# A helical minibinder against DNA polymerase III subunit chi

The starting design is a 68-residue minibinder that lays its first and third helices against the chi subunit of DNA polymerase III from Pseudomonadota. All structures and outcomes here are predictions, and none comes from a binding measurement.

Target sequence: MTQVDFYLLGDGGDDDRNRLACRLIDKAFRLHRRIYVYAGSDEDATRLDQLLWTFNPGSFVPHELNLGQDAQETPVIIGCQEPPGAFTDVLVSLAAEVPPFFSRFERVAEVVGGSEAEKAQARERFRFYRDRGYQLETHTL

Starting binder: MTKEEKYELIFLFKQAFIAFIAYARPRVSRKELKKLFKEYYKEAEKIAIRYGVDRQVKKLYKALLAEI

Structure prediction before any mutation:
Amino acid sequence: MTQVDFYLLGDGGDDDRNRLACRLIDKAFRLHRRIYVYAGSDEDATRLDQLLWTFNPGSFVPHELNLGQDAQETPVIIGCQEPPGAFTDVLVSLAAEVPPFFSRFERVAEVVGGSEAEKAQARERFRFYRDRGYQLETHTL
Amino acid sequence: MTKEEKYELIFLFKQAFIAFIAYARPRVSRKELKKLFKEYYKEAEKIAIRYGVDRQVKKLYKALLAEI
């Protein structure tokens, strides 16, 4: 049964949404999870791919962009398309809409940006999951 | 090399690149820093190819270069 967790930027934080996503990806990787990261666009995917290399000088998260290649051994894949078939563990979503393939995953981490528009979009995604009866939790970081 | 050993090696490249940048940054201009880092990377690339980690090390290099 897919579990859905919403992650909100904290009041004292100055990190953008992408840095929050990087922290979540790093944590899940350290817990030995396979992660697909769903970005809203190719540009967003590229930006996150670059940031994941540099966001924490003391960490390394092996990752690749989803270019249609067979990436079965890579623990983290970032894309704006359907994930490779082997990815069924953790989905981290940065998209405005619910990913159509979310139910393939054991866990969905929904990352909520700090702007009013992003919060409004996140409320719509939250309602989507709630209306379908998924287990939902909300976390402030 | 095992997958884990390759990851450890890529992490060592990351630490080496960061240390290089940190040492050079206060001593040269931004333009010269980029030039020196590119030269440093060219030597690092040879080692990365030998151990089969060159694709990932190149991505790391490009990400760090973009932040200079």

Binder helix 1 covers the target's loop from N56 to P62. Helix 3 lies against the target's helical residues D49, Q50, W53 and T54 and reaches its strand at H63 and E64. Each step makes replacements in the binder and is compared with the reference, the best design so far.

## The aromatic patch and its loop

What do K3M in helix 1 and A63V in helix 3 do together?

The design is less likely to bind, by the model, and has no reliable pose. Binder K3 only grazes target E73, while A63 sits against target Q50 and W53. A branched valine may crowd that spot, though neither replacement is tested alone.

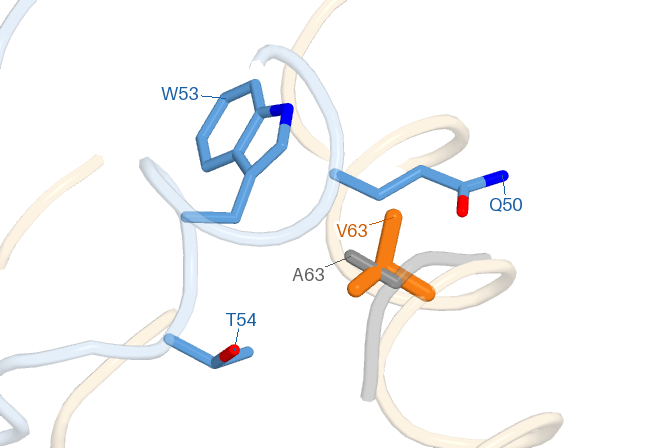
A63V beside target Q50, W53 and T54, with the old side chain gray, the new one orange and target residues blue. In every panel, a dashed line is a polar contact in that particular model; some don't hold up in repeat predictions, and the text doesn't count them.

How does the combination of I10V, F11G, K14L and L60M fare?

Predicted binding becomes far less likely. In the reference, binder I10, F11 and L60 between them cover target W53 and G58 to F60, while K14 hydrogen-bonds to the backbone of target W53, N56 and S59. Leucine cannot make those bonds and glycine has no side chain to pack, so either could explain why no dependable pose emerges.

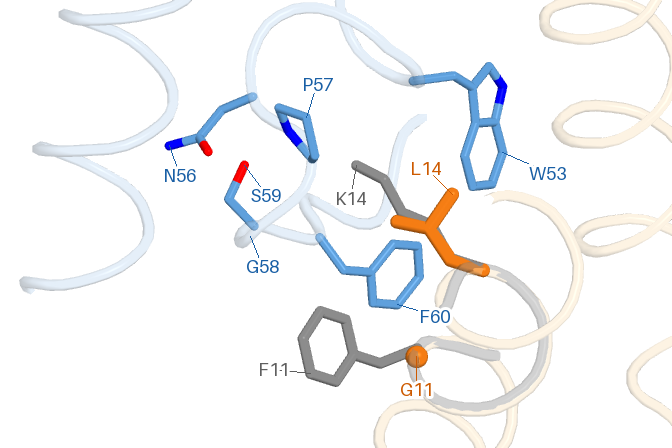
K14L and F11G overlaid on the earlier pose, near target W53 and N56 to F60.

What happens with Y7I alone, in helix 1?

The model finds binding far less likely and cannot place the binder with confidence. Binder Y7 rests on target F60 and P62. Aromatic and proline rings pair well with a flat tyrosine, which the shorter, branched isoleucine probably cannot imitate.

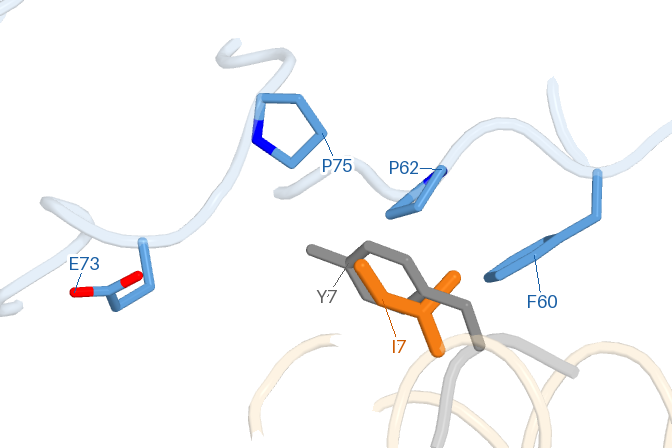
Y7I with target F60, P62, E73 and P75.

And K14Y together with K59R?

This pair is far less likely to bind, by the model, and its pose is uncertain. Tyrosine removes the amine that binder K14 offers the target backbone. Arginine keeps the positive charge with which binder K59 pairs with target D49, so the tyrosine is the likelier cause.

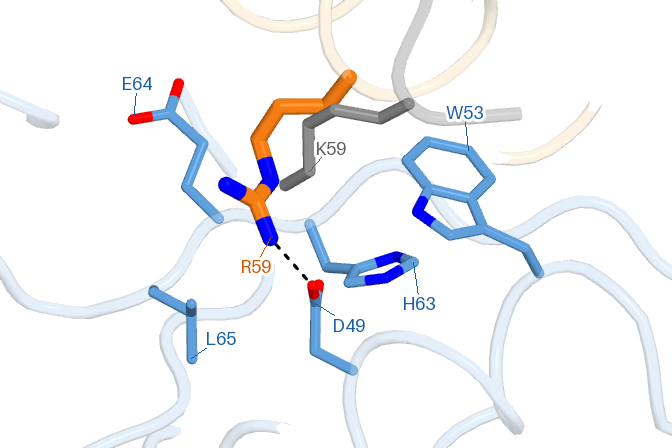
K59R with target D49, W53 and H63 to L65.

## The loop and the neighboring helix

What follows from I18Q in helix 1 and E67L in helix 3?

The design is more likely to bind, by the model, and becomes the reference. Binder Q18 keeps isoleucine's packing on target P57 and adds a hydrogen bond to its backbone, while binder Q15 loses its own. Binder L67 gives up glutamate's hydrogen bond to target T54 but still packs there, and binder Q56 gains a bond to the backbone of target H63. Either replacement, or both, could account for the gain.

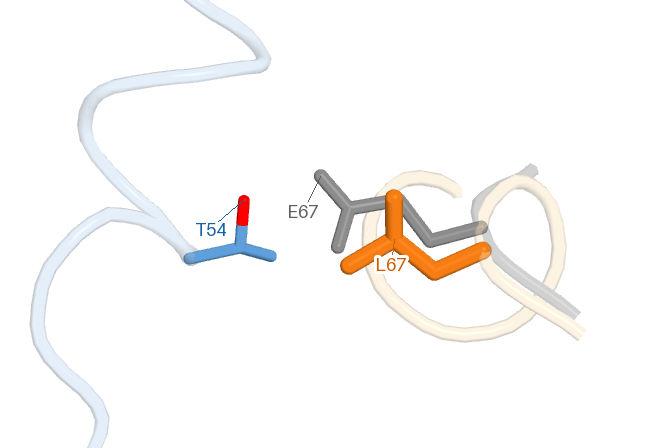
E67L beside target T54.

What does K14A do by itself?

Binding is far less likely in the prediction, with no trustworthy pose. Alanine can neither reach target P57 nor bond to the backbone of target W53, N56 and S59. Lysine's amine suits the carbonyl oxygens exposed where a helix gives way to a loop, and this single change suggests it anchors the binder.

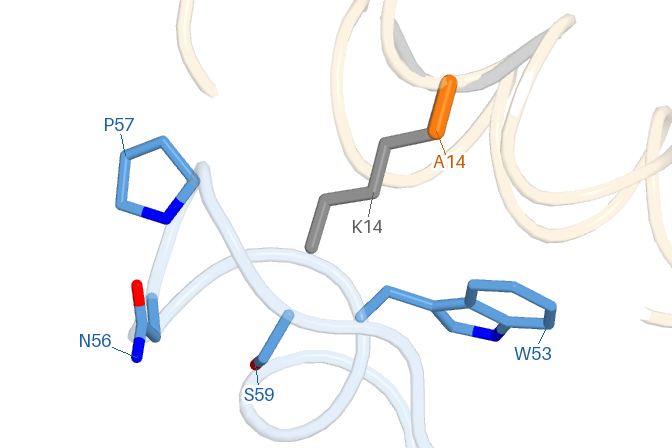
K14A overlaid on the earlier pose, near target W53, N56, P57 and S59.

How do F11K and Q56V fare as a pair?

By the model, they leave the design far less likely to bind, and its placement is unresolved. Lysine puts a charge where binder F11 lies across target G58, S59 and F60. Valine cannot form the bond from binder Q56 to the backbone of target H63 and may not reach target W53. Both losses could matter.

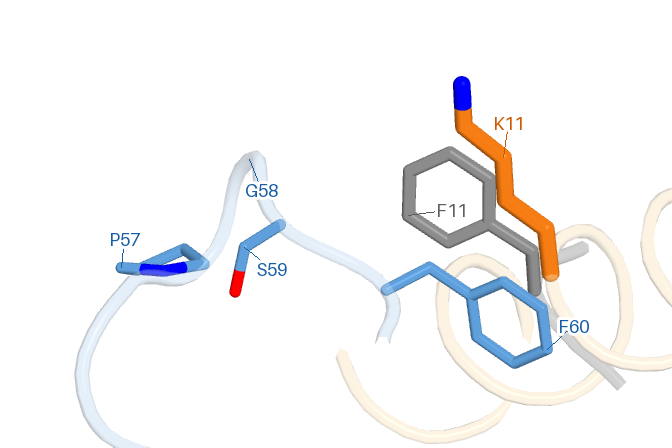
F11K with target P57 to F60.

## The acidic edge and its surroundings

What does K59R, in helix 3, do on its own?

The model rates this design more likely to bind, and it becomes the reference. Binder K59 forms a salt bridge with target D49 and packs on target W53. Arginine keeps both contacts, adds a salt bridge with target E64 and bonds to the backbone of target H63, probably because its broad guanidinium group can serve several partners. Binder Q56 trades its contacts with target W53 and H63 for a hydrogen bond to target E64. The result also points to K14Y as the problem in the earlier pairing.

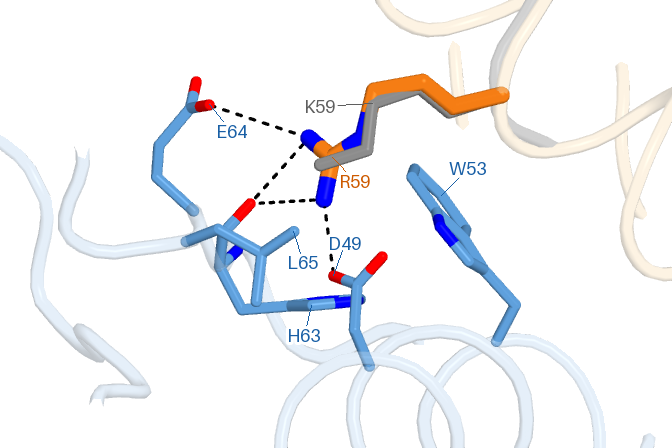
K59R among target D49, W53 and H63 to L65.

What about the neighboring replacements R59H and L60F?

The variant is far less likely to bind, by the model, and no convincing pose appears. Histidine is shorter than binder R59 and mostly neutral, so it is poorly suited to bridging target D49 and E64. Phenylalanine may also be too bulky where binder L60 meets target W53.

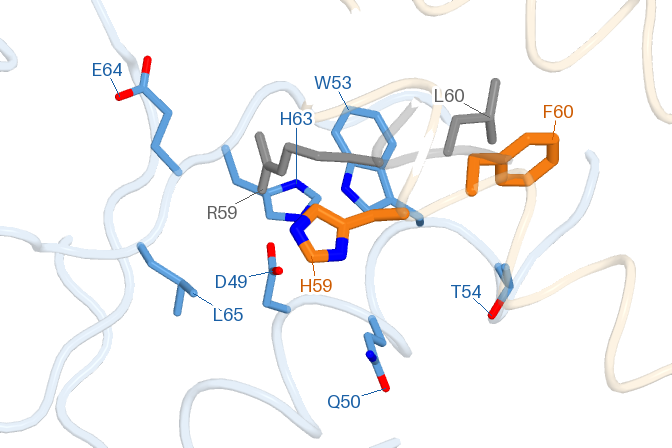
R59H and L60F with target D49, Q50, W53, T54 and H63 to L65.

What is the effect of K42E in helix 2?

The predicted chance of binding is about the same, and the reference stays. Neither side chain touches the target steadily, which probably explains why reversing the charge matters so little.

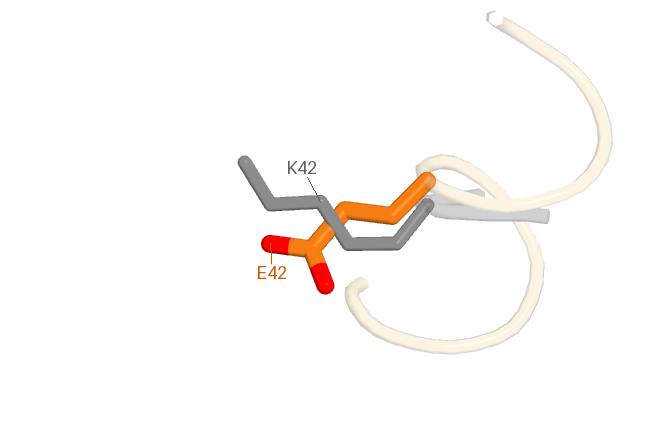
K42E, with no target residue near enough to show.

And A24Y in helix 1?

Binding becomes less likely, by the model. Neither alanine nor tyrosine makes lasting contact with the target, so the contacts offer no explanation. The large ring might disturb the binder's own packing.

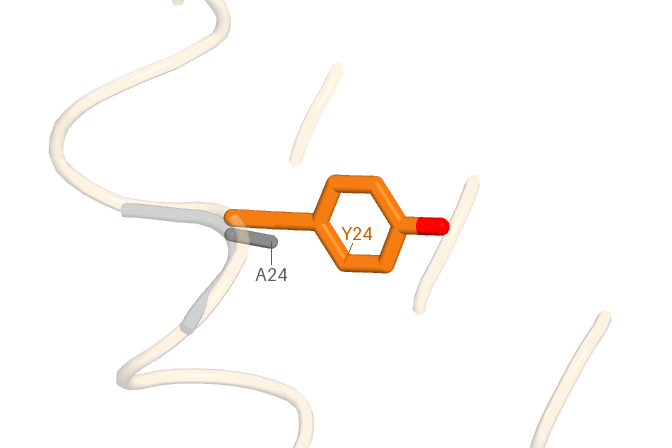
A24Y, with no target residue in range.

## Both contact helices

How does the design respond to K14F with R59N?

It is predicted to be far less likely to bind and lacks a dependable pose. Phenylalanine cannot reproduce the bonds from binder K14 to the target backbone, and the short, neutral asparagine cannot replace the salt bridges from binder R59 to target D49 and E64.

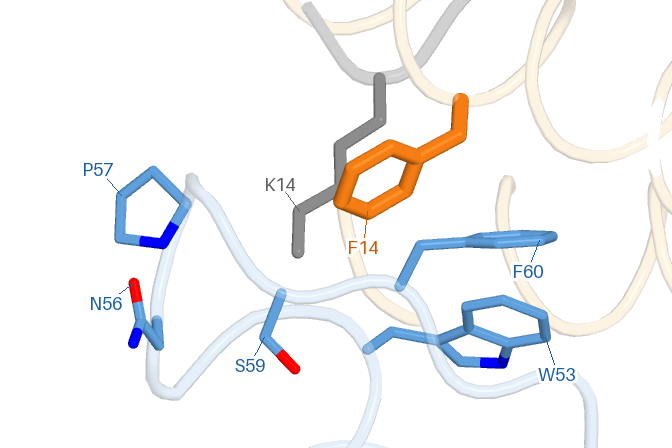
K14F with target W53, N56, P57, S59 and F60.

What does Y7M do alone?

The model makes binding far less likely and leaves the pose in doubt. Methionine is hydrophobic and flexible, yet does no more to preserve a reliable pose than isoleucine. Together they suggest that target F60 and P62 need the broad ring of binder Y7.

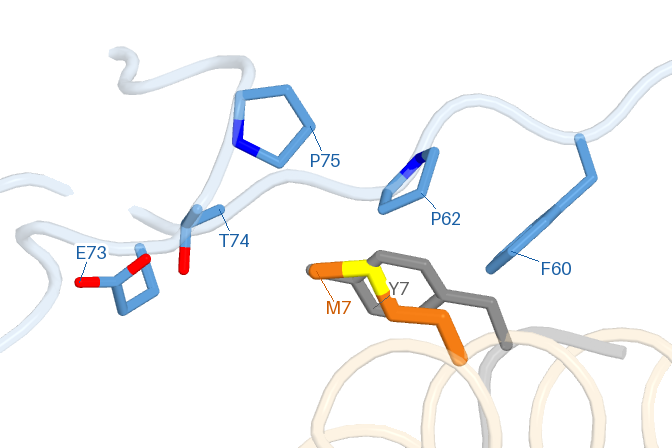
Y7M with target F60, P62 and E73 to P75.

What comes of F11H, Q18L, L60Y and L67N?

The result is far less likely to bind, by the model, with no clear placement. Binder positions 11, 60 and 67 become more polar where they pack on target F60, W53 and T54, respectively. Leucine at 18 also cannot bond to the backbone of target P57. The separate effects are unknown.

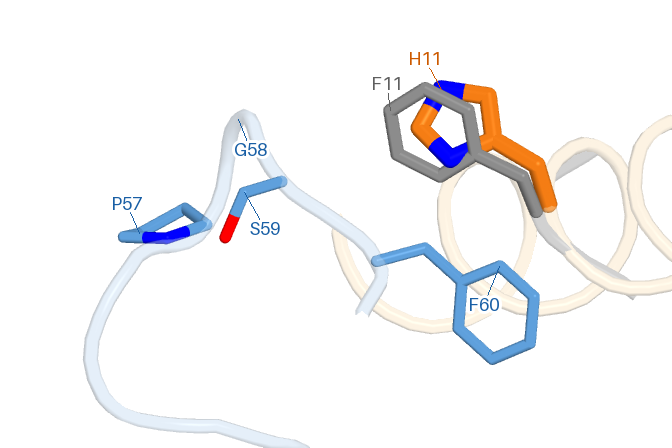
F11H overlaid on the earlier pose, near target P57 to F60.

How do R55K and R59Y, both in helix 3, fare?

Modelled binding is far less likely, and the pose is unreliable. Lysine keeps the charge that binder R55 presents to target E64, though with less reach. Tyrosine removes the charge that binder R59 places between target D49 and E64, plausibly the greater loss.

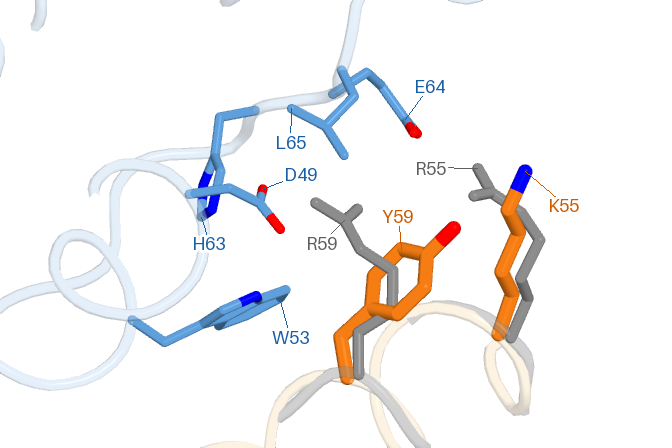
R59Y and R55K overlaid on the earlier pose, near target D49, W53 and H63 to L65.

What about K3Y, F11M, K14W and L60E?

This set is far less likely to bind, by the model, and cannot be confidently positioned. In the reference, binder K3 bonds to the backbone of target E73. The step removes that amine, the amine of binder K14 and the ring of F11, and puts an acid where binder L60 packs on target W53. Any of these could contribute.

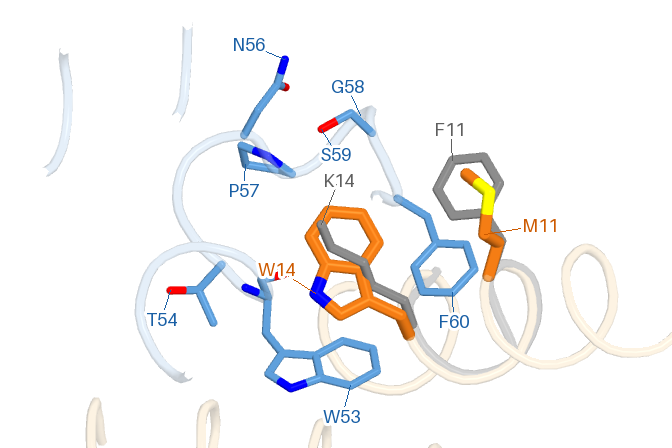
K14W and F11M overlaid on the earlier pose, near target W53, T54 and N56 to F60.

## The central face and its flanks

What happens with A19E and F20T in helix 1, plus R30E and Y40F in helix 2?

The design is more likely to bind, by the model, and becomes the reference. None of these positions steadily touches the target before or after, so contacts do not explain the gain. The binder's more negative charge or altered internal packing might play a part.

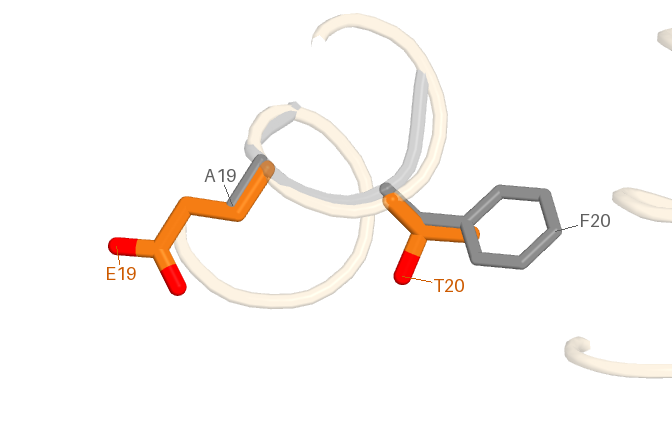
A19E and F20T, with no target residue close enough to draw.

How do F11R, L60G, A63M and L67I fare?

The predicted likelihood of binding falls far below the reference, and no firm pose emerges. Arginine brings a charge to the place of binder F11 on target G58 to F60. Against target W53, glycine removes the side chain of binder L60 while methionine enlarges A63, and isoleucine reshapes the contact with target T54. No single cause can be assigned.

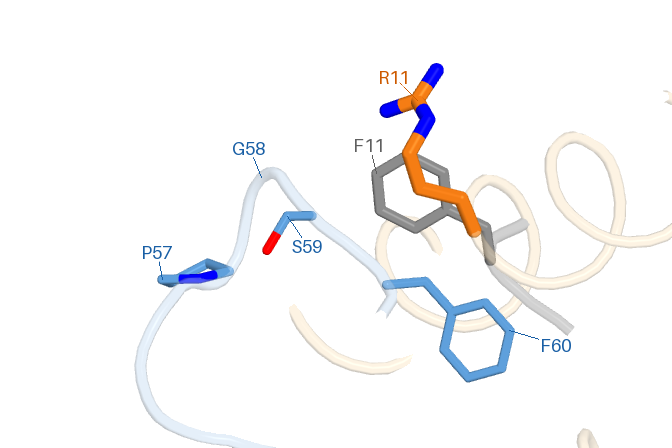
F11R with target P57 to F60.

What do F11H and R59H do together?

The design is far less likely to bind, by the model, although it has a pose to inspect. Binder H11 packs on target F60 but no longer on G58 or S59. Binder H59 makes only a hydrogen bond to target D49, losing both salt bridges and the contacts with target W53 and H63. Binder K14 and Q18 also stop packing on target P57. New contacts from binder Y7 to target E73 and P75, and from binder Q56 to target E64, apparently do not compensate.

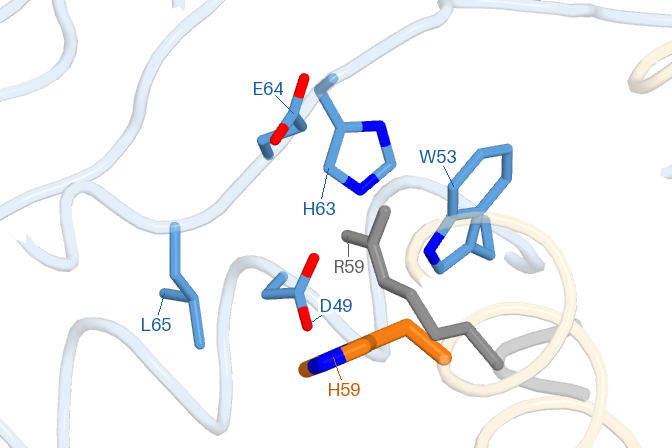
R59H with target D49, W53 and H63 to L65.

## What the target asks of a binder

The best design carries I18Q, A19E, F20T, R30E, Y40F, K59R and E67L. By the model, it is far more likely to bind than the starting design, and its interface is predicted with confidence.

Final binder: MTKEEKYELIFLFKQAFQETIAYARPRVSEKELKKLFKEFYKEAEKIAIRYGVDRQVKRLYKALLALI

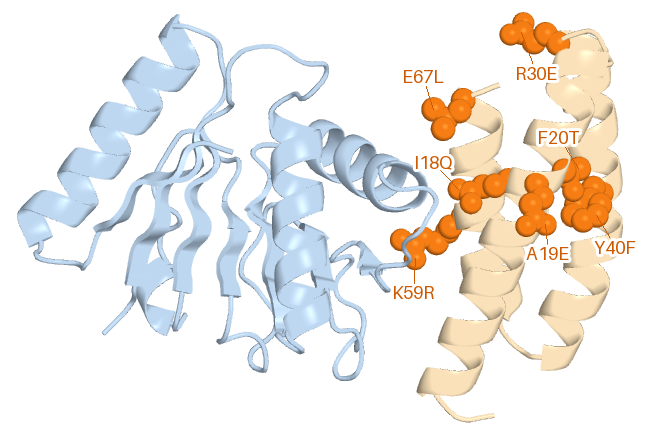
The final complex, with the target pale blue, the binder pale orange and side chains that differ from the start as orange spheres.

The predictions favor three features most clearly, each tested alone: tyrosine at binder position 7 against target F60 and P62, lysine at 14 bonding to the backbone of target W53, N56 and S59, and arginine at 59 bridging target D49 and E64.

Around these, the favored design keeps binder F11 across target G58 to F60, and binder I10, L60 and a small A63 against target W53. Binder L64 and L67 pack on target T54, binder Q18 bonds to the backbone of target P57, and binder R55 and Q56 engage target E64. Evidence for these positions is weaker, because they change only in combination or not at all.

The predictions argue against trading the ring at binder position 7 for an aliphatic chain, removing the amine at 14 or placing tyrosine at 24. With less certainty, they also disfavor losing the charge at 59 and replacing the hydrophobic side chains at 11 and 60.